User: The target is an ester cyclase from Sphingomonas sp., and the binder is a nanobody.

Target: MTSQTFRTAITLGLVLVLGGSAFAHADSRSDVAARNRATFALAVTIWESGDVARLADVIGDHYVGHTAAGDRDLAGLRARIAAFRAGLLEPRLTIIDQLSDGDRLATRLRAEGRDAATGAPVIMVGLNISRFEQGRVVEEWPVWERVPAAR

Starting design: QVQLVESGGGSVQAGGSLRLSCAASGNIGNLIIMGWFRQGPGKEREGVASINTFFSTTYYTDSVKGRFTISQDNAKNTIYLQMNSLKPEDTAMYFCAGSNSEKAKVLDPEDYDYWGRGTQVTVSS

The predicted pose of the binder on its target:
Amino acid sequence: MTSQTFRTAITLGLVLVLGGSAFAHADSRSDVAARNRATFALAVTIWESGDVARLADVIGDHYVGHTAAGDRDLAGLRARIAAFRAGLLEPRLTIIDQLSDGDRLATRLRAEGRDAATGAPVIMVGLNISRFEQGRVVEEWPVWERVPAAR
Amino acid sequence: QVQLVESGGGSVQAGGSLRLSCAASGNIGNLIIMGWFRQGPGKEREGVASINTFFSTTYYTDSVKGRFTISQDNAKNTIYLQMNSLKPEDTAMYFCAGSNSEKAKVLDPEDYDYWGRGTQVTVSS
């Protein structure tokens, strides 16, 4: 398109409309949030695969998970991932929703699988606040709740 | 280090009910599955029920299905065994156990790493 129509509001309507990248609206908070979301997504893949050798890619030194049952260290996190994978067919962990604020994410999660004995779906919903340092989780506050069976 | 402490054992007449509790403490974040096992006089320890610590899915030996219910309370780090319609053949020392192995067979005592001291259940006719 020649410049005849876009000098104005239009620096090429396609450009403004298409805004393909995080143009001038990106800032360091947006970059931090994007990095932390990527780390969390990788953590979800570790949960689903069980490749706990890669936890160092997503979990920082001196990690603490604060749960209703008490604090967990990295060994406790490994056991939690193993419990997620054990005893069920096709375990899956899905990020449903996420909010960012500074070095923290609040994540809404769904965990599901099928009971190996009955084939029935088993569903948990979770909320997790995670705090990051240098793109790795150093603290988190997970809460999980079982979805009741329909009546 | 993981400690498992059972309670709630005792004597009841056949047809009665008991509820066992197992409180877990120490480095319990390593536990993937928890369960109840029992051992009668002169017999080998056998699996009764177990529960996955994330999904709370449950497993039962055939002789207790429909009568026993395993459950957990994550806030108290406690699992329970509700035993209804008790029979004299349910008489045994009942043990709480935990495993930190993803590959553990859910009712095989050889795959469990941590054990309580047991609580006696006696069912009289």
């Amino acid at each position: 398109m020649t410049s005849q129509t876009f000098r104005t509001a239009i620096t090429l309507g396609l450009v403004l409309v298409l805004g393909g990248s995080a143009f001038a609206h990106a800032d360091s908070r947006s970059d931090v949030a994007a990095r932390n979301r990527a780390t969390f997504a990788l953590a979800v893949t570790i949960w689903e695969s069980g490749d706990v050798a890669r936890l160092a890619d997503v979990i920082g030194d001196h990690y603490v998970g604060h749960t209703a049952a008490g604090d967990r260290d990295l060994a406790g996190l490994r056991a939690r991932i193993a419990a997620f994978r054990a005893g069920l067919l096709e375990p899956r962990l899905t990020i449903i929703d996420q909010l960012s604020d500074g070095d923290r994410l609040a994540t809404r999660l769904r965990a599901e699988g099928r009971d190996a004995a009955t084939g029935a779906p088993v569903i948990m919903v979770g909320l997790n606040i995670s705090r990051f340092e240098q793109g790795r989780v150093v603290e988190e506050w997970p809460v999980w709740e079982r979805v009741p069976a329909a009546r | 280090q993981v400690q498992l402490v059972e309670s709630g054992g005792g004597s009841v007449q056949a047809g009665g009910s008991l509820r066992l509790s197992c409180a877990a403490s120490g480095n319990i974040g390593n536990l993937i599955i928890m369960g109840w096992f029992r051992q009668g006089p002169g017999k080998e320890r056998e699996g009764v029920a177990s529960i996955n610590t994330f999904f709370s899915t449950t497993y039962y030996t055939d002789s207790v299905k429909g009568r026993f219910t395993i459950s957990q309370d994550n806030a108290k780090n406690t699992i329970y065994l509700q035993m209804n319609s008790l029979k004299p053949e349910d008489t045994a020392m009942y043990f709480c156990a935990g495993s930190n192995s993803e590959k553990a067979k859910v009712l095989d005592p050889e795959d469990y790493d941590y054990w309580g001291r047991g609580t006696q259940v006696t069912v009289s006719s």

How does it sit?

Reply: The structures and binding effects discussed here are computed, not measured. Numbering runs sequentially along each chain. In the binder's CDR2 loop, Phe54 rests among target residues including Trp47, Phe84 and Trp144, while Phe55 meets a hydrophobic patch around target Leu88 and Met124. CDR1's Ile32 leans on a target helix, and CDR3's Glu102 forms a salt bridge with target Arg85.

User: What happens with glycine in place of the binder's Ser56 and phenylalanine in place of Val106?

Reply: This mutant is predicted to be very damaging. Ser56 only grazes target Arg146 and Val106 has no lasting partner, yet the mutant cannot be placed reliably. The contacts do not explain why.

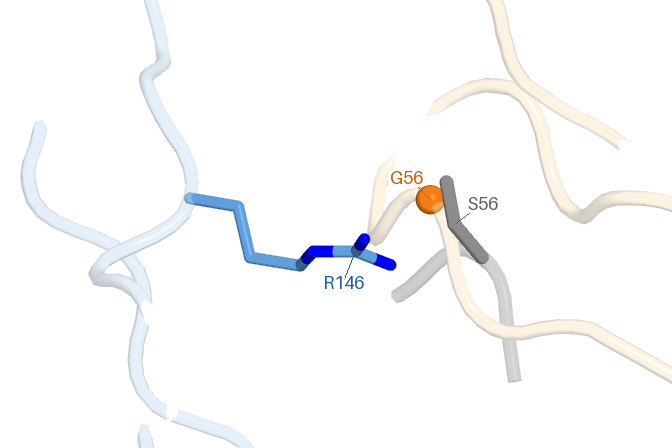
Glycine in place of Ser56, old residue gray and new orange, with target Arg146 blue. Each close-up shows one of several predicted models, with close polar atoms joined by dashes; the description keeps to bonds found in a majority of the models.

User: Leucine in place of Phe55, and proline in place of Glu102?

Reply: The pair is predicted to boost binding greatly and gives the new working design. The smaller Leu55 lies against target Gly87 and Leu88, and its backbone hydrogen-bonds to target Arg146. Binder Tyr59 gains a hydrogen bond to target Asp115. These gains may outweigh the lost Glu102 salt bridge.

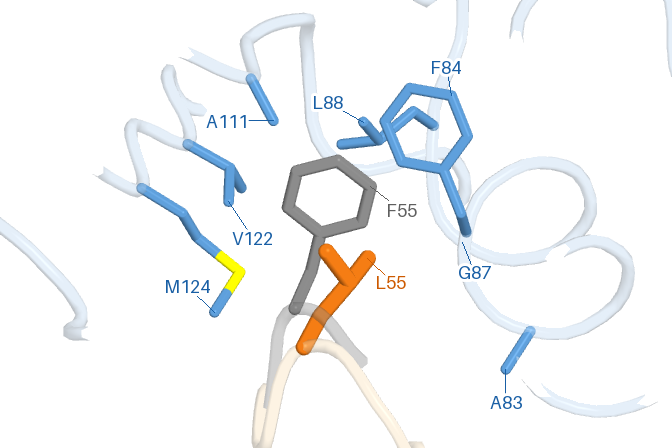
Leucine in place of Phe55, with target Phe84, Gly87 and Leu88.

User: Tyrosine in place of Phe54, and leucine in place of Tyr59?

Reply: The calculation strongly disfavors them, finding no dependable binding arrangement. Tyrosine would bring a hydroxyl into a largely hydrophobic pocket, and leucine cannot keep the hydrogen bond to target Asp115. Either could be responsible.

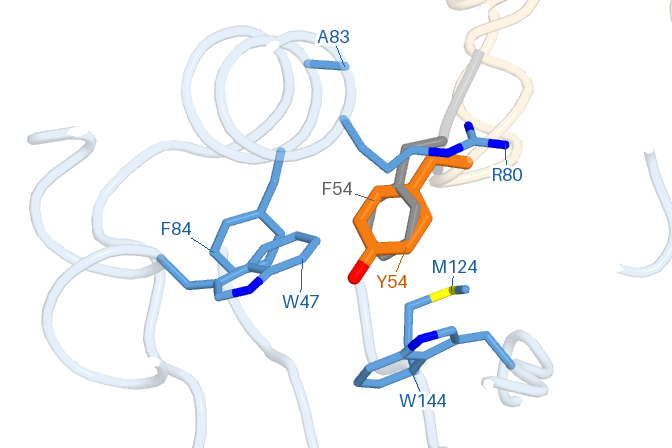
Tyrosine in place of Phe54, with target Trp47 and Trp144.

User: Glutamate in place of Gly29, and tryptophan in place of Phe54?

Reply: This is a far poorer predicted binder, with no trustworthy placement. Tryptophan may overfill the pocket, or glutamate's charge may sit badly near target Gly76 and Ala79.

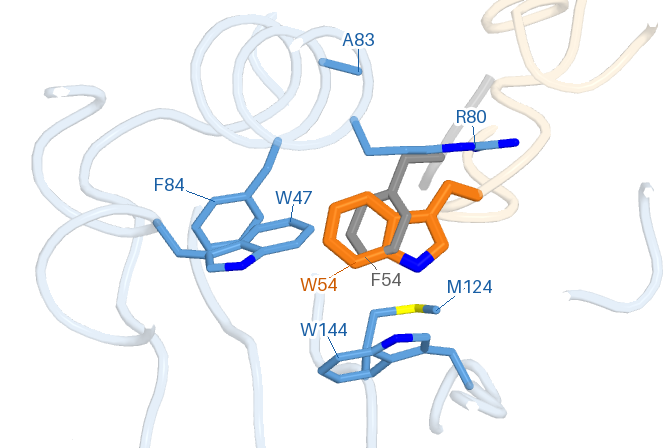
Tryptophan in place of Phe54, with target Trp47 and Phe84.

User: Phenylalanine in place of Gly29, and serine in place of Thr57?

Reply: This mutant is predicted to be advantageous and becomes the working design. Where glycine hardly reaches the target, the new CDR1 ring covers target Ala69 through Arg72, plus Gly76. Ser57 trades threonine's contact with target Val122 for hydrogen bonds to target Asp115 and Arg146.

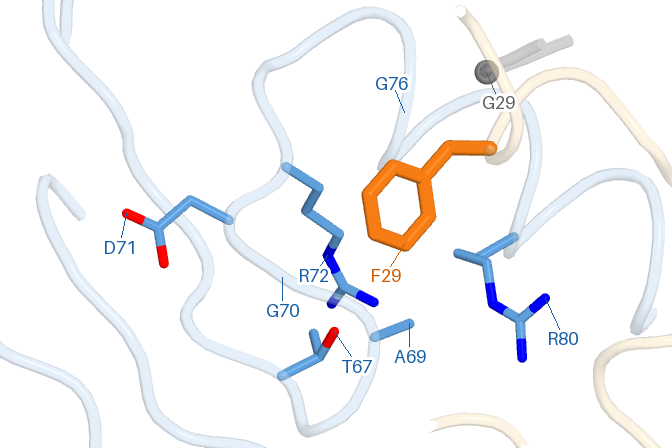
Phenylalanine in place of Gly29, with target Ala69 through Arg72.

User: Tyrosine in place of Phe54, and arginine in place of Tyr59?

Reply: They are predicted to diminish binding sharply, and no credible complex emerges. The added hydroxyl is again suspect, but so is removing Tyr59's ring from target Asp115, Ala117 and Thr118.

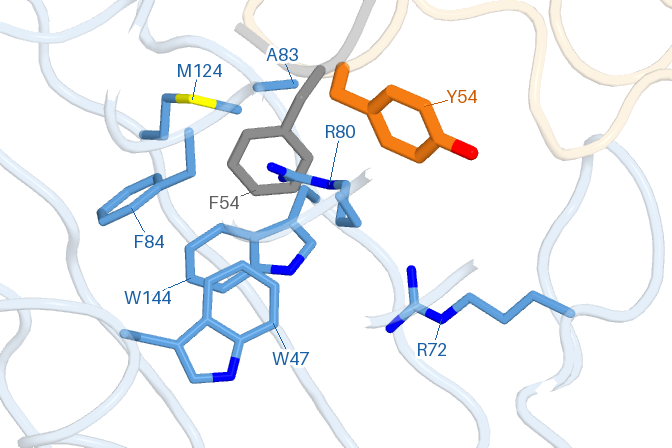
Tyrosine in place of Phe54, with target Arg80 and Phe84.

User: Leucine in place of Phe54, and valine in place of Leu55?

Reply: The calculation heavily disfavors this mutant and leaves its placement uncertain. Both side chains stay hydrophobic but shrink, so they may no longer fill the space around target Phe84 and Met124.

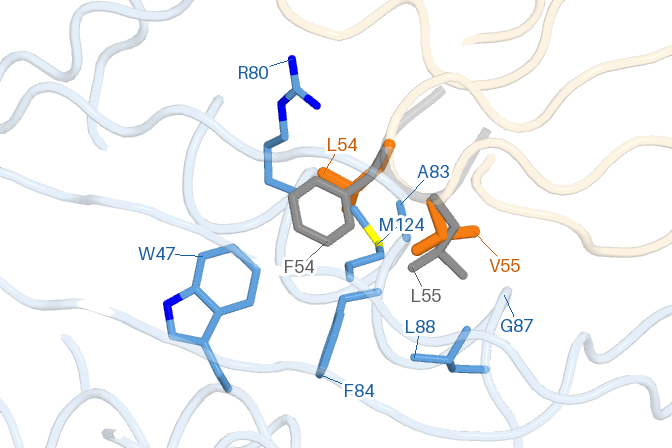
Leucine in place of Phe54 and valine in place of Leu55, with target Phe84 and Met124.

User: Leucine in place of Phe29, and tyrosine in place of Leu55?

Reply: The result is a much poorer predicted binder. Leu29 retains only target Ala69 and Arg72. Tyr55 adds a hydrogen bond to the backbone of target Phe84, apparently too little to offset its bulk or the lost CDR1 contact.

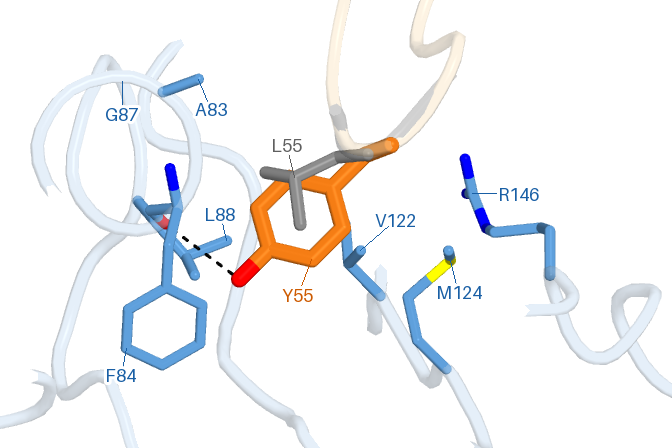
Tyrosine in place of Leu55, with target Phe84 and Leu88.

User: Isoleucine in place of Ser57, and valine in place of Pro102?

Reply: Together they are predicted to be highly damaging. Ile57 touches target Asp115 and Val122 but lacks serine's hydrogen bonds, and binder Phe29 loses part of its footprint. Val102, like proline, only skims the target.

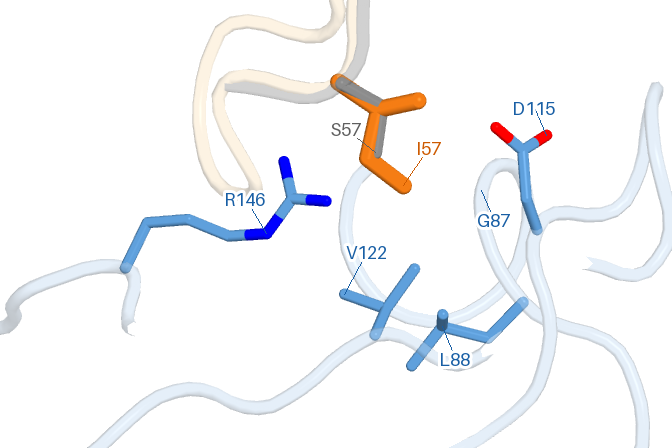
Isoleucine in place of Ser57, with target Asp115 and Val122.

User: Phenylalanine in place of Val106, alone?

Reply: It is predicted to be tolerated, with essentially no change, and is not carried forward. The ring reaches target Ala116 and Ala117, while binder Tyr59 loses target Thr118. This casts suspicion on Gly56 in the first mutant, although the background differs.

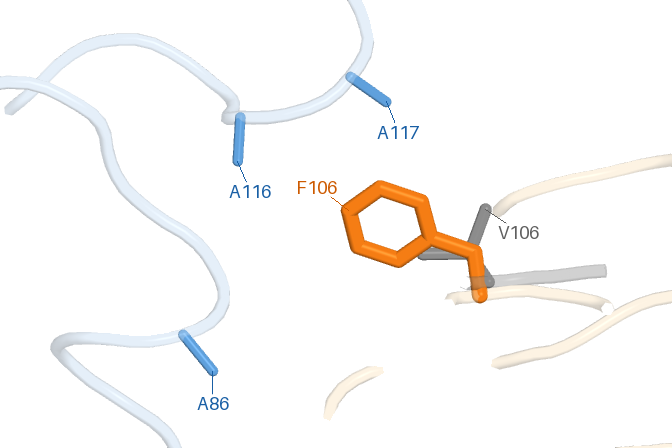
Phenylalanine in place of Val106, with target Ala116 and Ala117.

User: Glutamine in place of Phe29, and tryptophan in place of Phe54?

Reply: These substitutions are predicted to diminish binding greatly. Polar Gln29 merely brushes the surface. Trp54 loses target Trp47 and Met124, suggesting that the larger ring cannot seat as well.

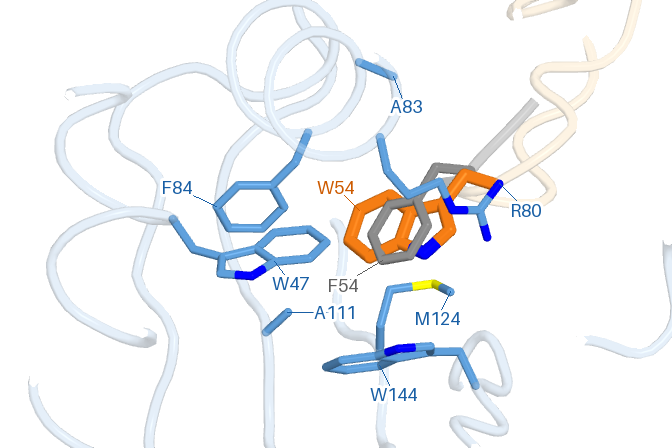
Tryptophan in place of Phe54, with target Trp47 and Met124.

User: Phenylalanine in place of Leu55?

Reply: This reversion is strongly disfavored by the calculation, which shows leucine's own contribution. The ring adds contact with target Val122, but the backbone hydrogen bond to target Arg146 disappears, perhaps because the extra bulk shifts CDR2.

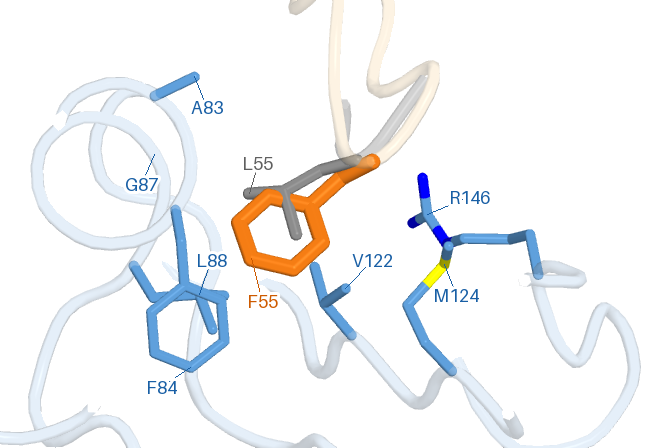
Phenylalanine in place of Leu55, with target Val122 and Arg146.

User: Arginine in place of Ser57?

Reply: It makes a far poorer predicted binder. Arginine forms a salt bridge with target Asp115 but puts positive charge beside target Arg146, serine's other partner. Repulsion or crowding probably outweighs the gain.

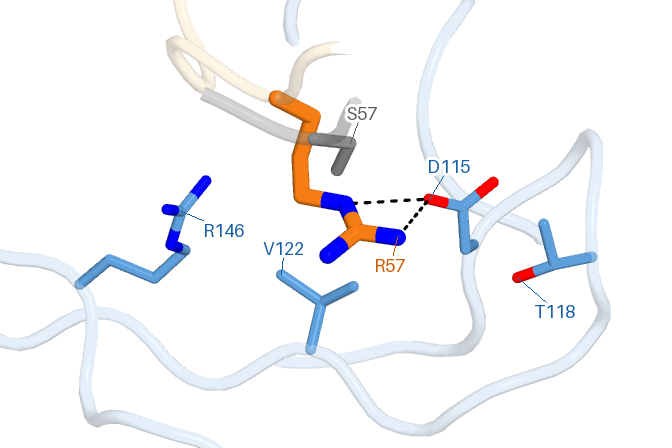
Arginine in place of Ser57, with target Asp115 and Arg146.

User: Glycine in place of Ser57?

Reply: That is predicted to be damaging, though less severely. The hydrogen bonds to target Asp115 and Arg146 vanish without any added bulk, suggesting that the hydroxyl itself matters.

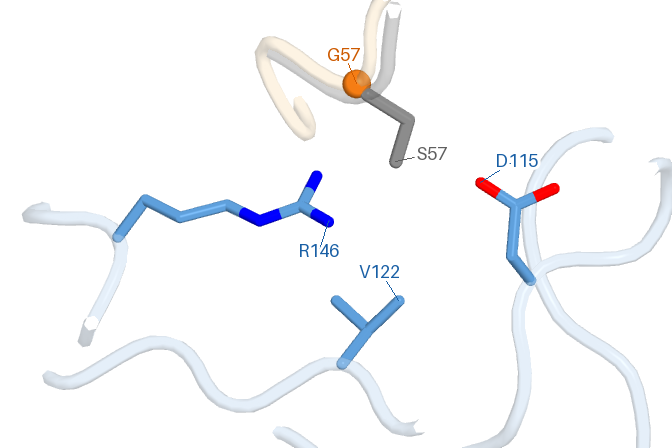
Glycine in place of Ser57, with target Asp115 and Arg146.

User: Threonine in place of Asn100?

Reply: The calculation favors it, and it joins the working design. Neither residue at this CDR3 position holds a stable target contact. Binder Asn52 settles against target Ala83, so the effect may be indirect, but the cause is unclear.

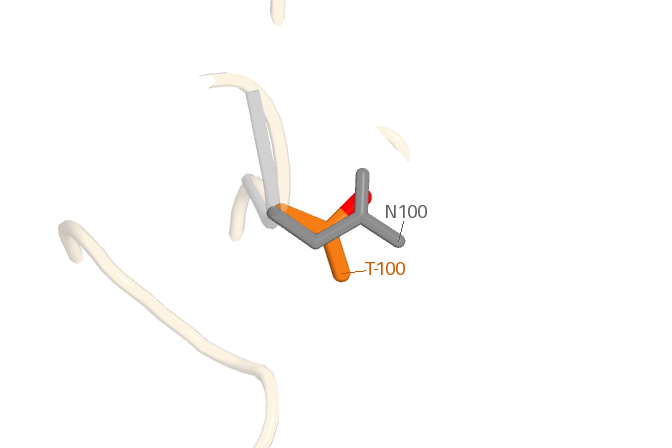
Threonine in place of Asn100, with no target residue close enough to draw.

User: Leucine in place of Phe29, and isoleucine in place of Phe54?

Reply: This mutant is a poorer predicted binder. Position 29 loses target Arg72, and position 54 loses target Trp47, Met124 and Trp144. Branched side chains seem unable to match the rings' reach.

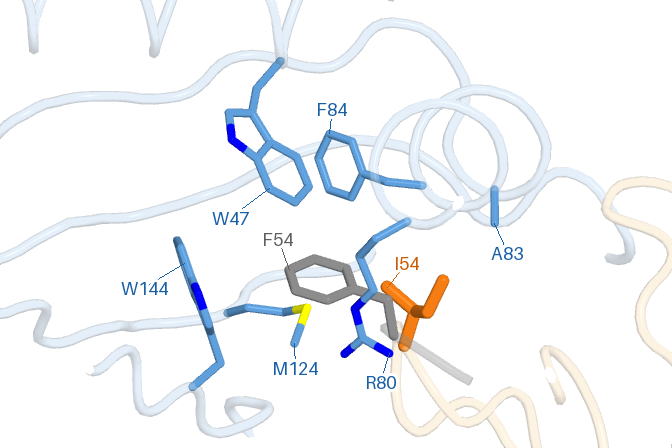
Isoleucine in place of Phe54, with target Trp47, Met124 and Trp144.

User: Proline in place of Phe54, and leucine in place of Pro102?

Reply: The pair is predicted to be severely damaging. Pro54 touches only target Arg80 and Ala83, abandoning the pocket's aromatic residues. Leu102's closer contact with target Ala86 apparently cannot compensate.

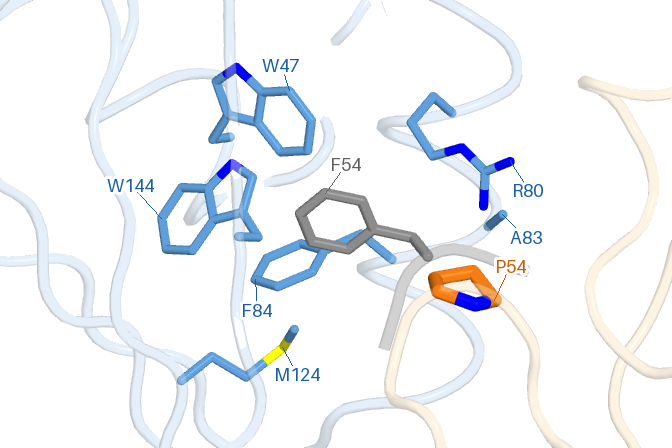
Proline in place of Phe54, with target Arg80 and Ala83.

User: Glycine in place of Phe29?

Reply: This reversion is predicted to diminish binding steeply. Contacts with target Ala69, Gly70 and Arg72 disappear, and binder Leu55 loses target Phe84. As a lone substitution, it supports a role for the Phe29 ring itself.

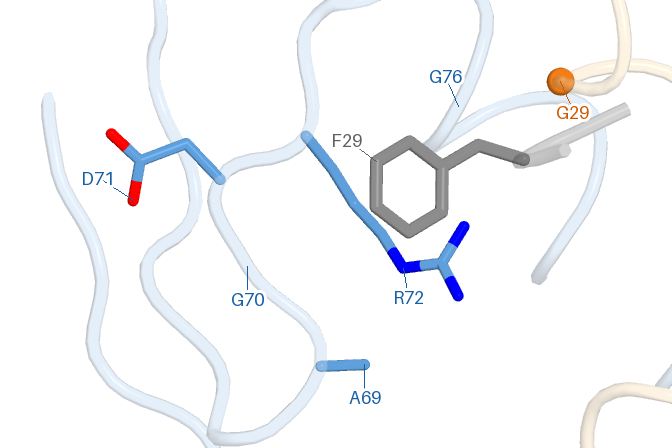
Glycine in place of Phe29, with target Ala69, Gly70 and Arg72.

User: Which design comes out best, and what does this target want?

Reply: The best carries Phe29, Leu55, Ser57, Thr100 and Pro102. It is a far better predicted binder than the start, with a confidently modelled interface.

Final design: QVQLVESGGGSVQAGGSLRLSCAASGNIFNLIIMGWFRQGPGKEREGVASINTFLSSTYYTDSVKGRFTISQDNAKNTIYLQMNSLKPEDTAMYFCAGSTSPKAKVLDPEDYDYWGRGTQVTVSS

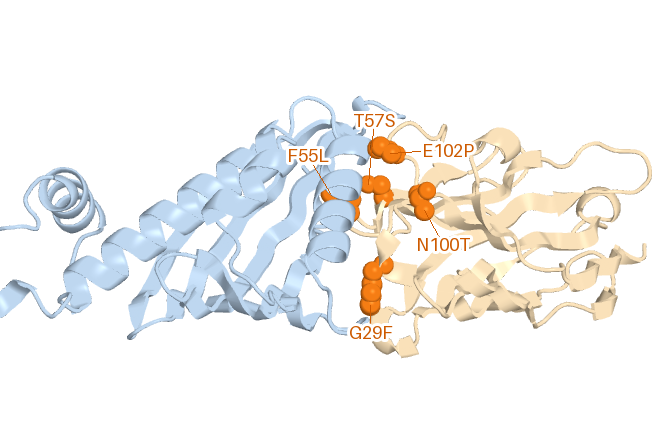
The final complex, target pale blue and binder pale orange, with changed side chains as orange spheres.

The predictions favor two phenylalanine anchors on the binder: position 54 in the pocket lined by target Trp47, Arg80, Phe84, Met124 and Trp144, and position 29 across the target loop from Ala69 to Arg72. They also favor a medium-sized hydrophobic leucine at 55, a small hydrogen-bonding serine at 57 facing target Arg146, and tyrosine at 59 bonding to target Asp115. The case for Phe54 and Tyr59 is less direct, since neither is changed alone. Thr100 is favored without steady target contact, while Pro102's own contribution is unresolved.

The calculations argue against resizing Phe54 or making it polar, removing the ring at 29 or 59, placing an aromatic ring at 55, and giving up the hydroxyl at 57, especially for bulk or positive charge.